# Mutating a minibinder against a contact-dependent growth inhibition immunity protein

The target is a contact-dependent growth inhibition system immunity protein from Actinomycetes.

Target sequence: MDDNVDGDLGLTLEAIEKRPWGDAPSDASYLVRTVHRLRRKPIGQLGVEDLRILLGQDVGTEAVLPRALTVLEREPLAEGDYYPGDLLAAVLSLPVAYWQKYPAYADRIERILTTVESMDPETGEDPDDATQSKIQAYRERRSRQ

Starting minibinder: SERKRRIMDKINKVSEVLKEEVEEMSKEEFKKFVEETFADEEDDELFYTSKDYLYLFRLSKAQ

Here is the predicted structure of the unmutated complex.
Amino acid sequence: MDDNVDGDLGLTLEAIEKRPWGDAPSDASYLVRTVHRLRRKPIGQLGVEDLRILLGQDVGTEAVLPRALTVLEREPLAEGDYYPGDLLAAVLSLPVAYWQKYPAYADRIERILTTVESMDPETGEDPDDATQSKIQAYRERRSRQ
Amino acid sequence: SERKRRIMDKINKVSEVLKEEVEEMSKEEFKKFVEETFADEEDDELFYTSKDYLYLFRLSKAQ
Repeated sequence: MDDNVDGDLGLTLEAIEKRPWGDAPSDASYLVRTVHRLRRKPIGQLGVEDLRILLGQDVGTEAVLPRALTVLEREPLAEGDYYPGDLLAAVLSLPVAYWQKYPAYADRIERILTTVESMDPETGEDPDDATQSKIQAYRERRSRQ
Repeated sequence: SERKRRIMDKINKVSEVLKEEVEEMSKEEFKKFVEETFADEEDDELFYTSKDYLYLFRLSKAQ
């Protein structure tokens, strides 16, 4: 049913943004090479770690964030390479002004957080302490708004 | 692990400064901040250098 929500899942960030970066420099670090590669990967094929890297570097955030939210709505504690919920932690670490600019995305985050808080720790996944800290910080910042 | 958590904490700290404060810092100030943040790490943690952050920041913000 969601095939038409983003009809461009076969497109890359490079195509969506209409801005080719070219190849990574020959002496590029792992991070730089990885981001160049991820910009040329179909957005529907970006895995959890791919999404975490892009959001952490603020690359393609306007296209990547809705994709990350879709992943988190199905799997709130999705884990890239670091710990359970590290994708969620990256999303929650976006600047507070971003949530003021995009209140619909903030609403989706609130539902995701409600799901995490309703999880039975005896039968569900347990978020890492780092993820819990980001949730608490996000909640505190939102309560001041 | 403790090493992964420490590296991720430093990455997050730099990313927060980049996203919220770099407009208030000169490029030289940001480079010094990143170099100091990772100064006590082994060379293989240099995946997260000021050069990388500034390179990606410039490309992502070129409009």

All structures and binding effects described here are computed predictions, not measurements.

## Trial 1: Leu56Arg

Leu56, in the binder's third helix, rests against the target's Trp21, Leu31, Val35 and Gln57. When Leu56Arg is introduced into the starting design, predicted binding is greatly weakened. The variant has no reliable docked position, probably because this largely hydrophobic patch offers little to compensate for burying a charge. The starting design remains the current lead.

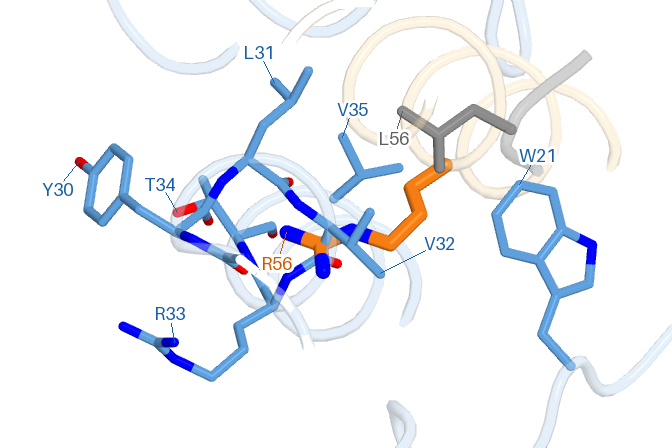
Leu56Arg overlaid on the earlier pose, with the old side chain gray, the new one orange and target residues, including Trp21, Leu31 and Val35, blue. In every panel, a dashed line is a polar contact in that particular model; the text goes by what most predictions agree on, which may be fewer bonds.

## Trial 2: Tyr55Met

Next door, the binder's Tyr55 touches the target's Pro25, Val32 and His36 and hydrogen-bonds to the histidine. In terms of predicted binding, Tyr55Met is a large step backward from the current lead. No convincing complex emerges. Methionine is hydrophobic but lacks both the flat ring and the hydroxyl, and either loss could matter.

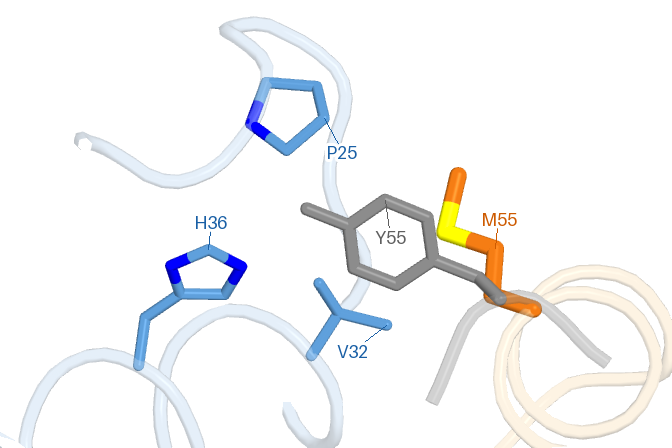
Tyr55Met overlaid on the earlier pose, beside the target's Pro25, Val32 and His36.

## Trial 3: Glu20Pro

Glu20, late in the binder's first helix, has no consistent contact with the target. The Glu20Pro variant is predicted to bind worse. Its placement becomes uncertain, which lost contacts cannot explain. Proline lacks the backbone NH that helical hydrogen bonding needs, so it may distort this end of the helix.

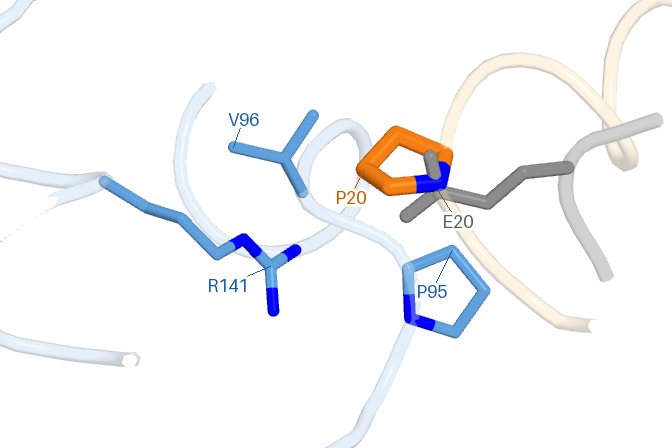
Glu20Pro near the target's Pro95, Val96 and Arg141.

## Trial 4: Lys27Glu

Lys27 sits in the binder's second helix and makes no lasting target contact. When Lys27Glu is introduced into the current lead, predicted binding is greatly improved, and the variant becomes the new lead.

Glu27 stays clear of the target too. Elsewhere, the binder's Glu16 now meets the target's Ser93, while the binder's Lys51 loses its salt bridge to the target's Asp27. These shifts do not readily account for so large a gain; the charge reversal may act indirectly, through the binder's fold or overall electrostatics.

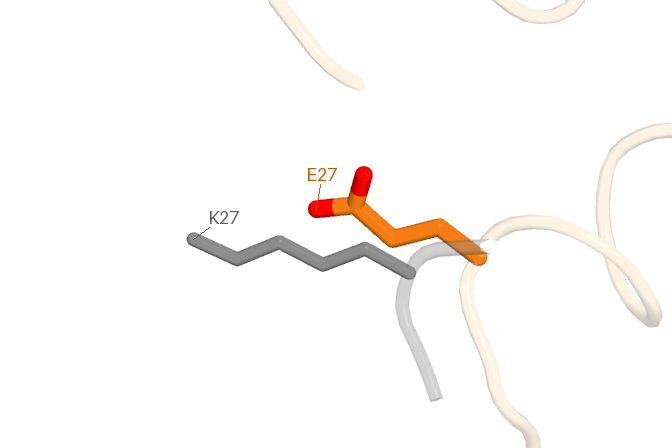
Lys27Glu, with no target residue close enough to be drawn.

## Trial 5: Ile7Thr

Ile7, in the binder's first helix, only grazes the target's Tyr82. In terms of predicted binding, Ile7Thr falls far behind the current lead. The binder no longer docks reliably, a surprising cost for so light a contact. Isoleucine may help support the binder's own structure, a job the smaller, polar threonine would do poorly.

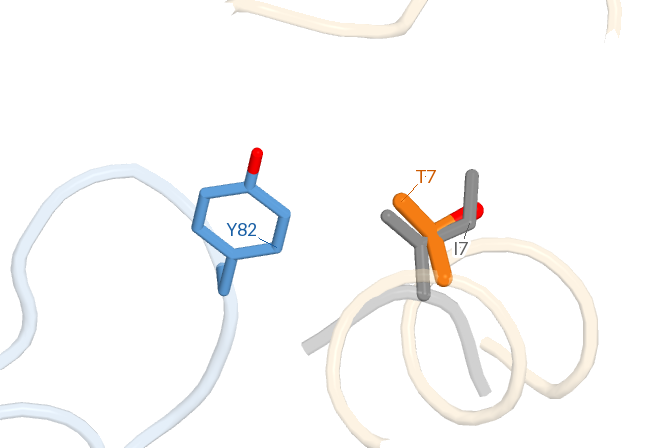
Ile7Thr beside the target's Tyr82.

## Trial 6: Asp52Lys

Asp52, in the binder's third helix, hydrogen-bonds to the target's Ser29 and lies against its Val32. The Asp52Lys variant is predicted to bind much worse, with no well-defined binding mode. A short carboxylate can accept a hydrogen bond from serine at close range, and the long, positive lysine probably cannot reproduce that arrangement.

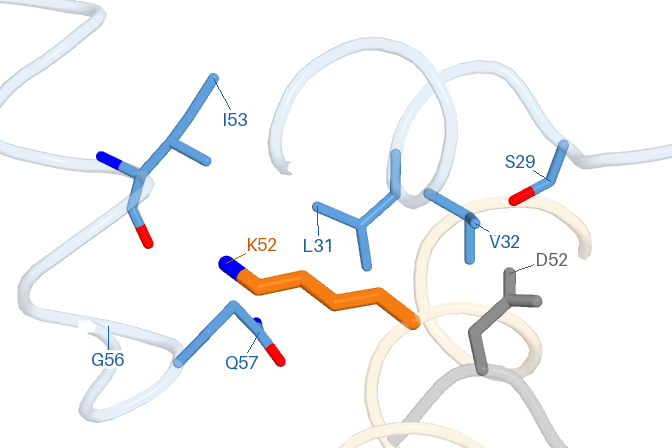
Asp52Lys overlaid on the earlier pose, near the target's Ser29, Leu31 and Val32.

## Trial 7: Met8Lys and Leu46Asn

In the current lead, Met8 of the first helix nestles against the target's Arg52, Tyr82 and Tyr83, and Leu46, in a loop, brushes the same Tyr82. When Met8Lys and Leu46Asn are introduced together, predicted binding is sharply weakened.

The complex cannot be modelled with confidence. Both mutations remove hydrophobic surface near Tyr82, and Lys8 would also bring a positive charge close to Arg52. Either could be responsible.

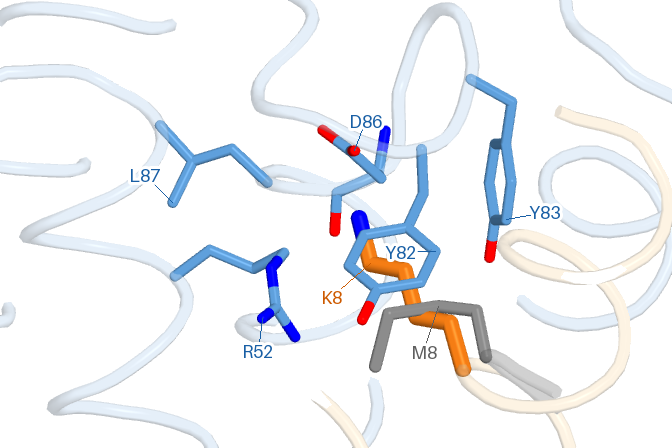
Met8Lys overlaid on the earlier pose, near the target's Arg52, Tyr82 and Tyr83.

## Trial 8: Glu16Gln

Glu16, in the binder's first helix, touches and hydrogen-bonds to the target's Ser93 and forms a salt bridge with its Lys134. In terms of predicted binding, Glu16Gln is a major setback, leaving no dependable pose. Glutamine keeps the shape but drops the charge, so leaving Lys134 without an acidic partner may be the cost. That need not mean the partner has to come from position 16.

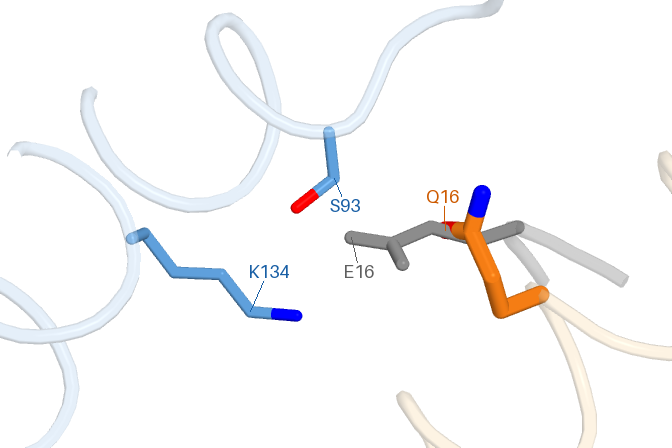
Glu16Gln with the target's Ser93 and Lys134.

## Trial 9: Asp52Tyr and Leu59Lys

Both sites lie in the binder's third helix. Asp52 engages the target's Ser29 and Val32, while Leu59 leans on the target's Trp21 and hydrogen-bonds through its backbone to Arg19. The double variant is predicted to bind far worse.

It finds no clear place on the target. Tyrosine may be too bulky for the aspartate's spot, and lysine would be a poorer partner than leucine for the tryptophan ring, but the two effects cannot be separated.

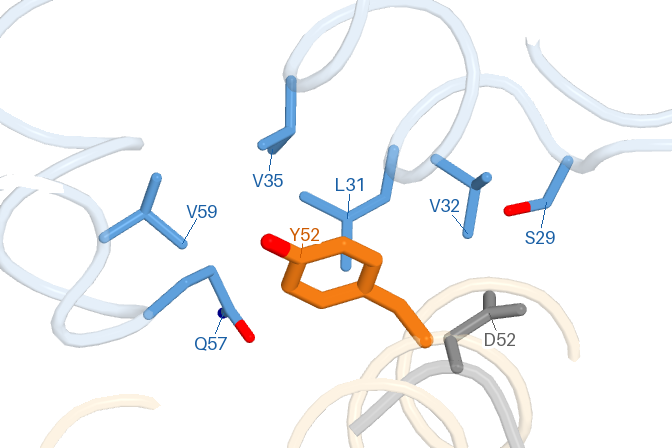
Asp52Tyr overlaid on the earlier pose, near the target's Ser29, Leu31 and Val32.

## Trial 10: Arg5Pro and Leu56Tyr

Arg5, early in the binder's first helix, contacts the target's Asp128. The binder's Leu56 is now surrounded by the target's Trp21, Leu31, Val32, Val35 and Gln57. When Arg5Pro and Leu56Tyr enter the current lead, predicted binding drops steeply.

The docking becomes unreliable. Proline removes a positive charge near an aspartate and may bend the helix, while tyrosine may overfill a site that suits leucine.

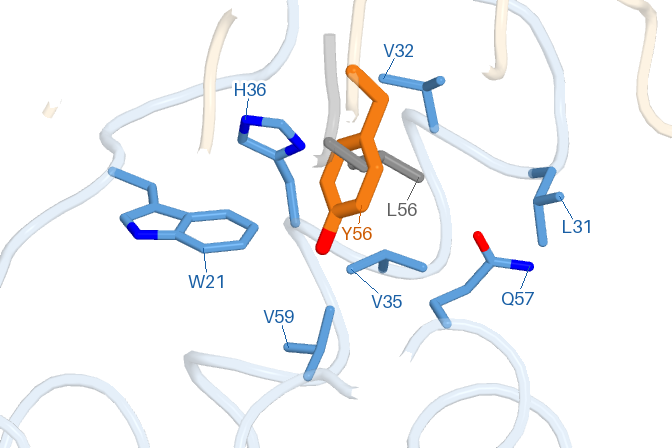
Leu56Tyr among the target's Trp21, Leu31, Val32, Val35 and Gln57.

## Trial 11: Met8Leu and Tyr48Thr

The binder's Met8 lies against the target's Arg52, Tyr82 and Tyr83. Its Tyr48, in a loop, touches the target's Leu31 and hydrogen-bonds to that same Arg52. In terms of predicted binding, Met8Leu with Tyr48Thr is a long step backward.

No trustworthy pose results. Threonine is probably too short to make both of tyrosine's contacts, and branched leucine may fit less well than flexible methionine, though neither is tested alone.

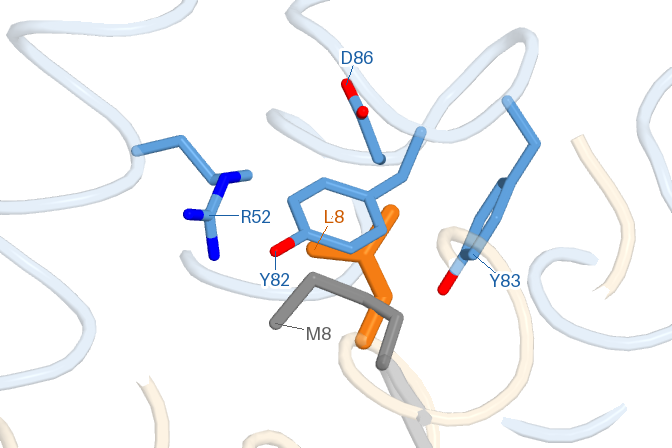
Met8Leu overlaid on the earlier pose, near the target's Arg52, Tyr82 and Tyr83.

## Trial 12: Glu16Leu

This mutation returns to the binder's Glu16, partner of the target's Ser93 and Lys134. The Glu16Leu variant is predicted to bind worse than the current lead.

Leu16 only skims the target's Ser93, Leu94, Pro95 and Arg141, and both polar bonds are gone. The binder's Lys4 also loses its hydrogen bond to the backbone of the target's Asp81. However, the binder's Asp9 takes over the salt bridge to Lys134, and its Leu46 settles against the target's Tyr82. This compensation may be why leucine costs less than glutamine.

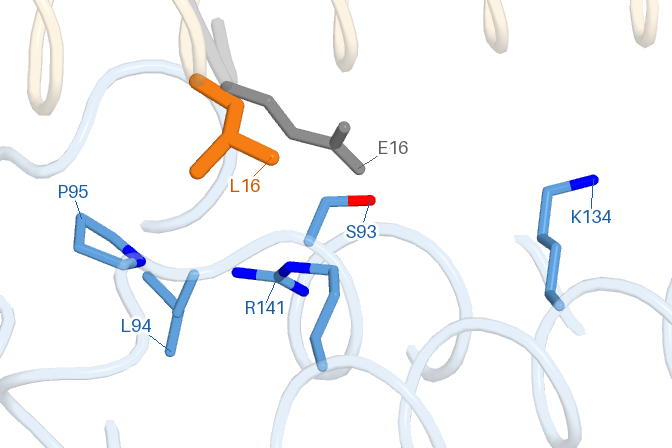
Glu16Leu near the target's Ser93, Leu94, Pro95, Lys134 and Arg141.

## Trial 13: Met8Leu, Asp9Met and Asn12Gln

All three sites are in the binder's first helix. In the current lead, Met8 meets the target's Arg52, Tyr82 and Tyr83, Asp9 has no regular partner, and Asn12 touches the target's Lys134. When the three mutations are introduced, predicted binding is severely weakened.

The binder's position is left unresolved. Met8Leu has now appeared in two losing variants, which is suggestive, but removing an acid at position 9 or lengthening the side chain at 12 could also be to blame.

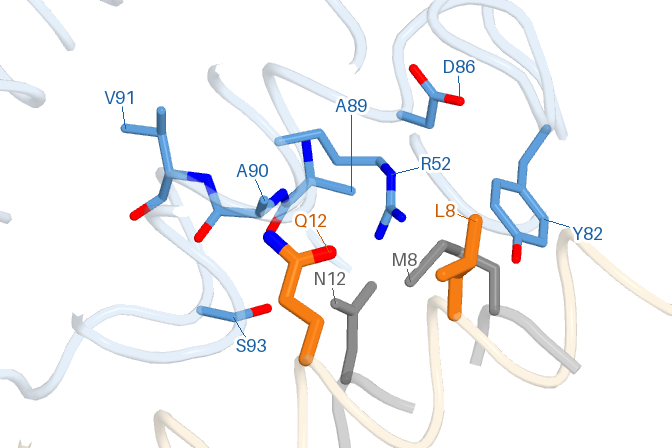
Met8Leu and Asn12Gln overlaid on the earlier pose, near the target's Arg52, Tyr82, Ala90 and Ser93.

## Trial 14: Tyr55Trp

The binder's Tyr55 still sits against the target's Pro25, Val32 and His36, with a hydrogen bond to His36. In terms of predicted binding, Tyr55Trp is far below the current lead and yields no credible complex. Aromatic character alone is evidently not enough. Together with the methionine result, this suggests that the site favors tyrosine's particular size and hydroxyl placement.

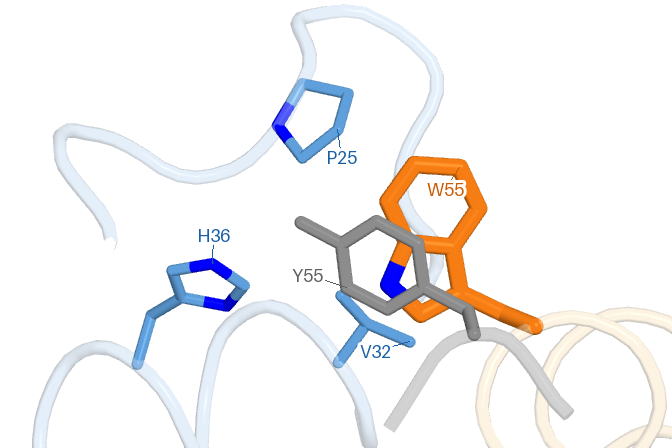
Tyr55Trp beside the target's Pro25, Val32 and His36.

## Trial 15: Glu20Ala, Leu56Thr and Ser60Gln

In the current lead, Glu20 touches the target's Pro95, and Leu56 occupies the patch around the target's Trp21 and Leu31. Ser60, in the third helix, hydrogen-bonds through its backbone to the target's Arg19. The triple variant is predicted to bind much worse.

It does not dock convincingly. Leu56Thr is a natural suspect, since it puts a small polar group on a hydrophobic surface, but the other two mutations may contribute.

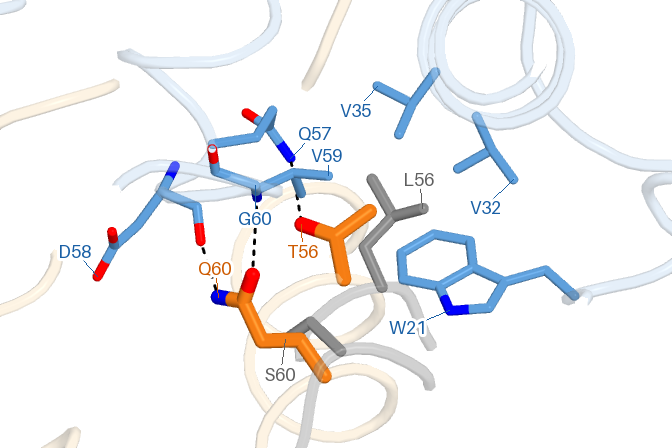
Leu56Thr and Ser60Gln near the target's Trp21, Val35, Gln57 and Asp58.

## Trial 16: Glu16Ser and Val22Pro

The binder's Glu16 bonds to the target's Ser93 and Lys134, whereas Val22, in the loop after the first helix, has no persistent target contact. When Glu16Ser and Val22Pro are introduced together, predicted binding is improved, and both carry forward in the new lead.

Ser16 hydrogen-bonds to the backbone of Ser93, and the binder's Asp9 picks up Lys134. The binder's Ile7 and Asn12 gain contacts with the target's Tyr82 and Ala90, respectively, although its Ser15 loses a hydrogen bond to the backbone of the target's Gly56. Unlike the glutamine and leucine variants, this one is seen to keep both Ser93 and Lys134 bonded. Pro22 makes no steady contact but may stiffen the loop, so the credit cannot be assigned to either mutation alone.

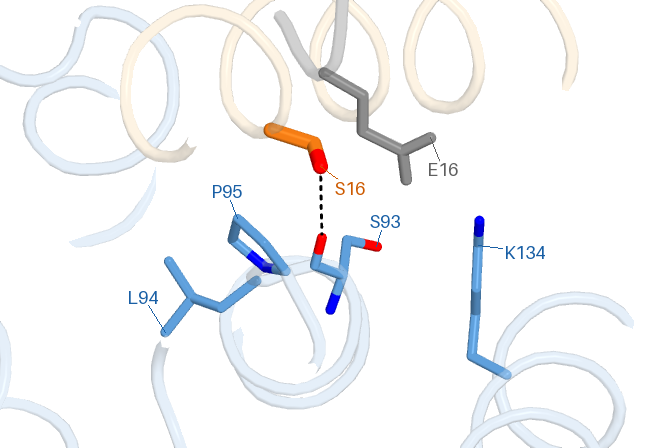
Glu16Ser near the target's Ser93, Leu94, Pro95 and Lys134.

## Trial 17: Met8Ser, Ser16Leu and Leu56Ile

The binder's Met8 touches the target's Arg52, Tyr82 and Tyr83; its Ser16 bonds to the target's Ser93 backbone; and its Leu56 contacts the target's Trp21, Leu31, Val35 and Gln57. In terms of predicted binding, this trio of mutations is a large step backward.

Ser8 keeps the two tyrosines but misses Arg52. Leu16 trades the hydrogen bond for contacts with the target's Pro95 and Arg141, and Ile56 touches the target's Val32 but loses Trp21 and Val35. The binder's Ile7 and Asn12 also give up their recent gains. Its Ser15 switches backbone partners from the target's Leu55 to Gly56, and its Glu20 bonds to the backbone of the target's Val96, but these apparently cannot offset poorer packing at several sites.

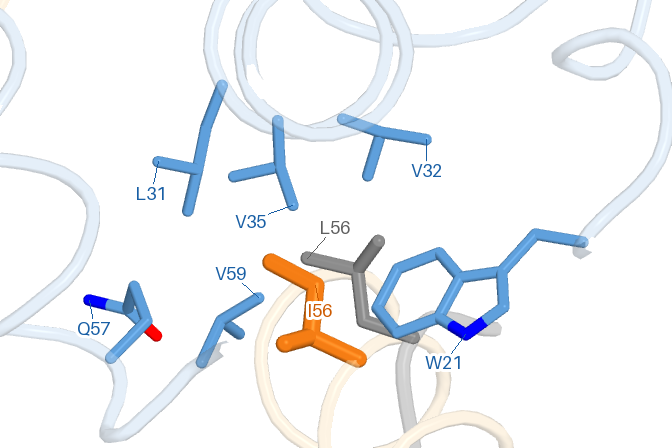
Leu56Ile among the target's Trp21, Leu31, Val32, Val35 and Gln57.

## Trial 18: Lys4Ile, Ile11Val and Asn12Val

Along the binder's first helix, Lys4 touches the target's Tyr82 and hydrogen-bonds to its Asp81 backbone. Ile11 covers the target's Gly56, and Asn12 meets the target's Ala90 and Ser93. The triple variant is predicted to bind far worse.

Its binding mode is unclear. Isoleucine cannot donate lysine's side-chain hydrogen bond, Val11 has less reach than isoleucine, and valine is a relatively poor helix former. Any of these could contribute.

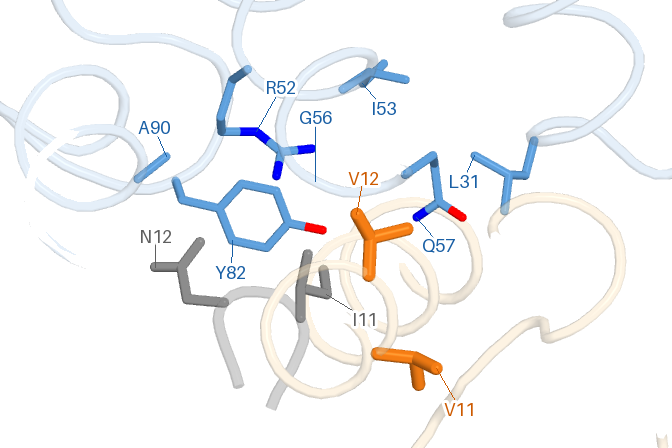
Ile11Val and Asn12Val overlaid on the earlier pose, near the target's Gly56, Tyr82 and Ala90.

## Trial 19: Ser15Ala, Glu20Asp and Lys51Glu

In the binder's first helix, Ser15 lies against the target's Gly56 and hydrogen-bonds to its Leu55 backbone, while Glu20 touches the target's Pro95. Lys51, in the third helix, has no steady partner. When all three mutations are introduced, predicted binding is improved, and the variant becomes the current lead.

Ala15 keeps the Gly56 contact without the hydrogen bond, Asp20 still touches Pro95, and Glu51 has no consistent contact. The binder's Lys19 lets go of the target's Leu55 and Leu94 and reaches its Tyr98. Alanine may stabilize the helix while still fitting closely, but the contacts neither explain the gain nor single out a mutation.

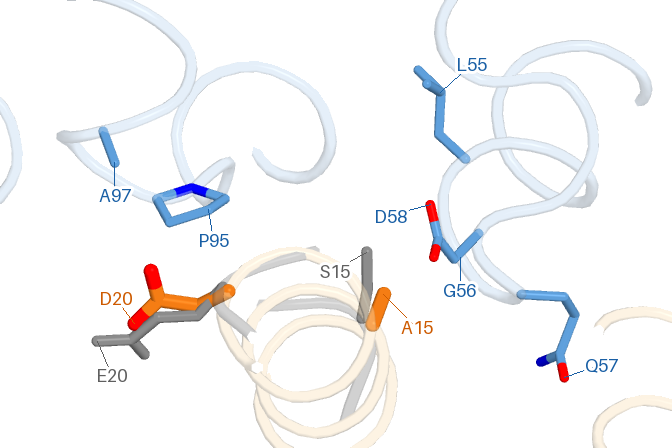
Ser15Ala and Glu20Asp near the target's Leu55, Gly56 and Pro95.

## The final design

The best design overall comes from trial 19 and carries Ser15Ala, Glu16Ser, Glu20Asp, Val22Pro, Lys27Glu and Lys51Glu. It is predicted to bind far better than the starting design, with a confidently modelled interface.

Final minibinder: SERKRRIMDKINKVASVLKDEPEEMSEEEFKKFVEETFADEEDDELFYTSEDYLYLFRLSKAQ

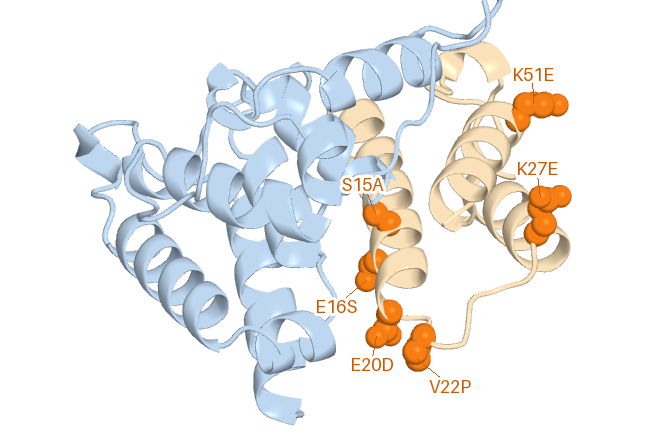
The whole final complex, with the target pale blue, the binder pale orange and side chains that differ from the start as orange spheres.

## What this target wants from a binder

On the binder's third helix, the predictions favor leucine at 56 for the target's hydrophobic Trp21, Leu31 and Val35 patch, tyrosine at 55 for its Pro25, Val32 and His36, and a short acid at 52 for its Ser29. Single mutations support each choice. The binder's Tyr48 and Leu59 extend this surface, though they are changed only in combinations, and the backbone at 59 and 60 holds the target's Arg19.

On the first helix, the favored design keeps hydrophobic Ile7, Met8 and Ile11, with methionine against the target's Arg52, Tyr82 and Tyr83. Small residues at 15 and 16 face the target's Gly56 and Ser93, with a hydrogen bond from 16. The binder's Arg5, Asp9 and Lys19 pair with the target's Asp128, Lys134 and Asp58, respectively.

The predictions argue against a positive charge at 52 or 56, methionine or tryptophan at 55, threonine at 7, glutamine or leucine at 16, and proline within the first helix. They favor preserving the closely fitted hydrophobic contacts and seeking gains around and beyond them, as with glutamate at 27, which brings the largest predicted improvement without touching the target.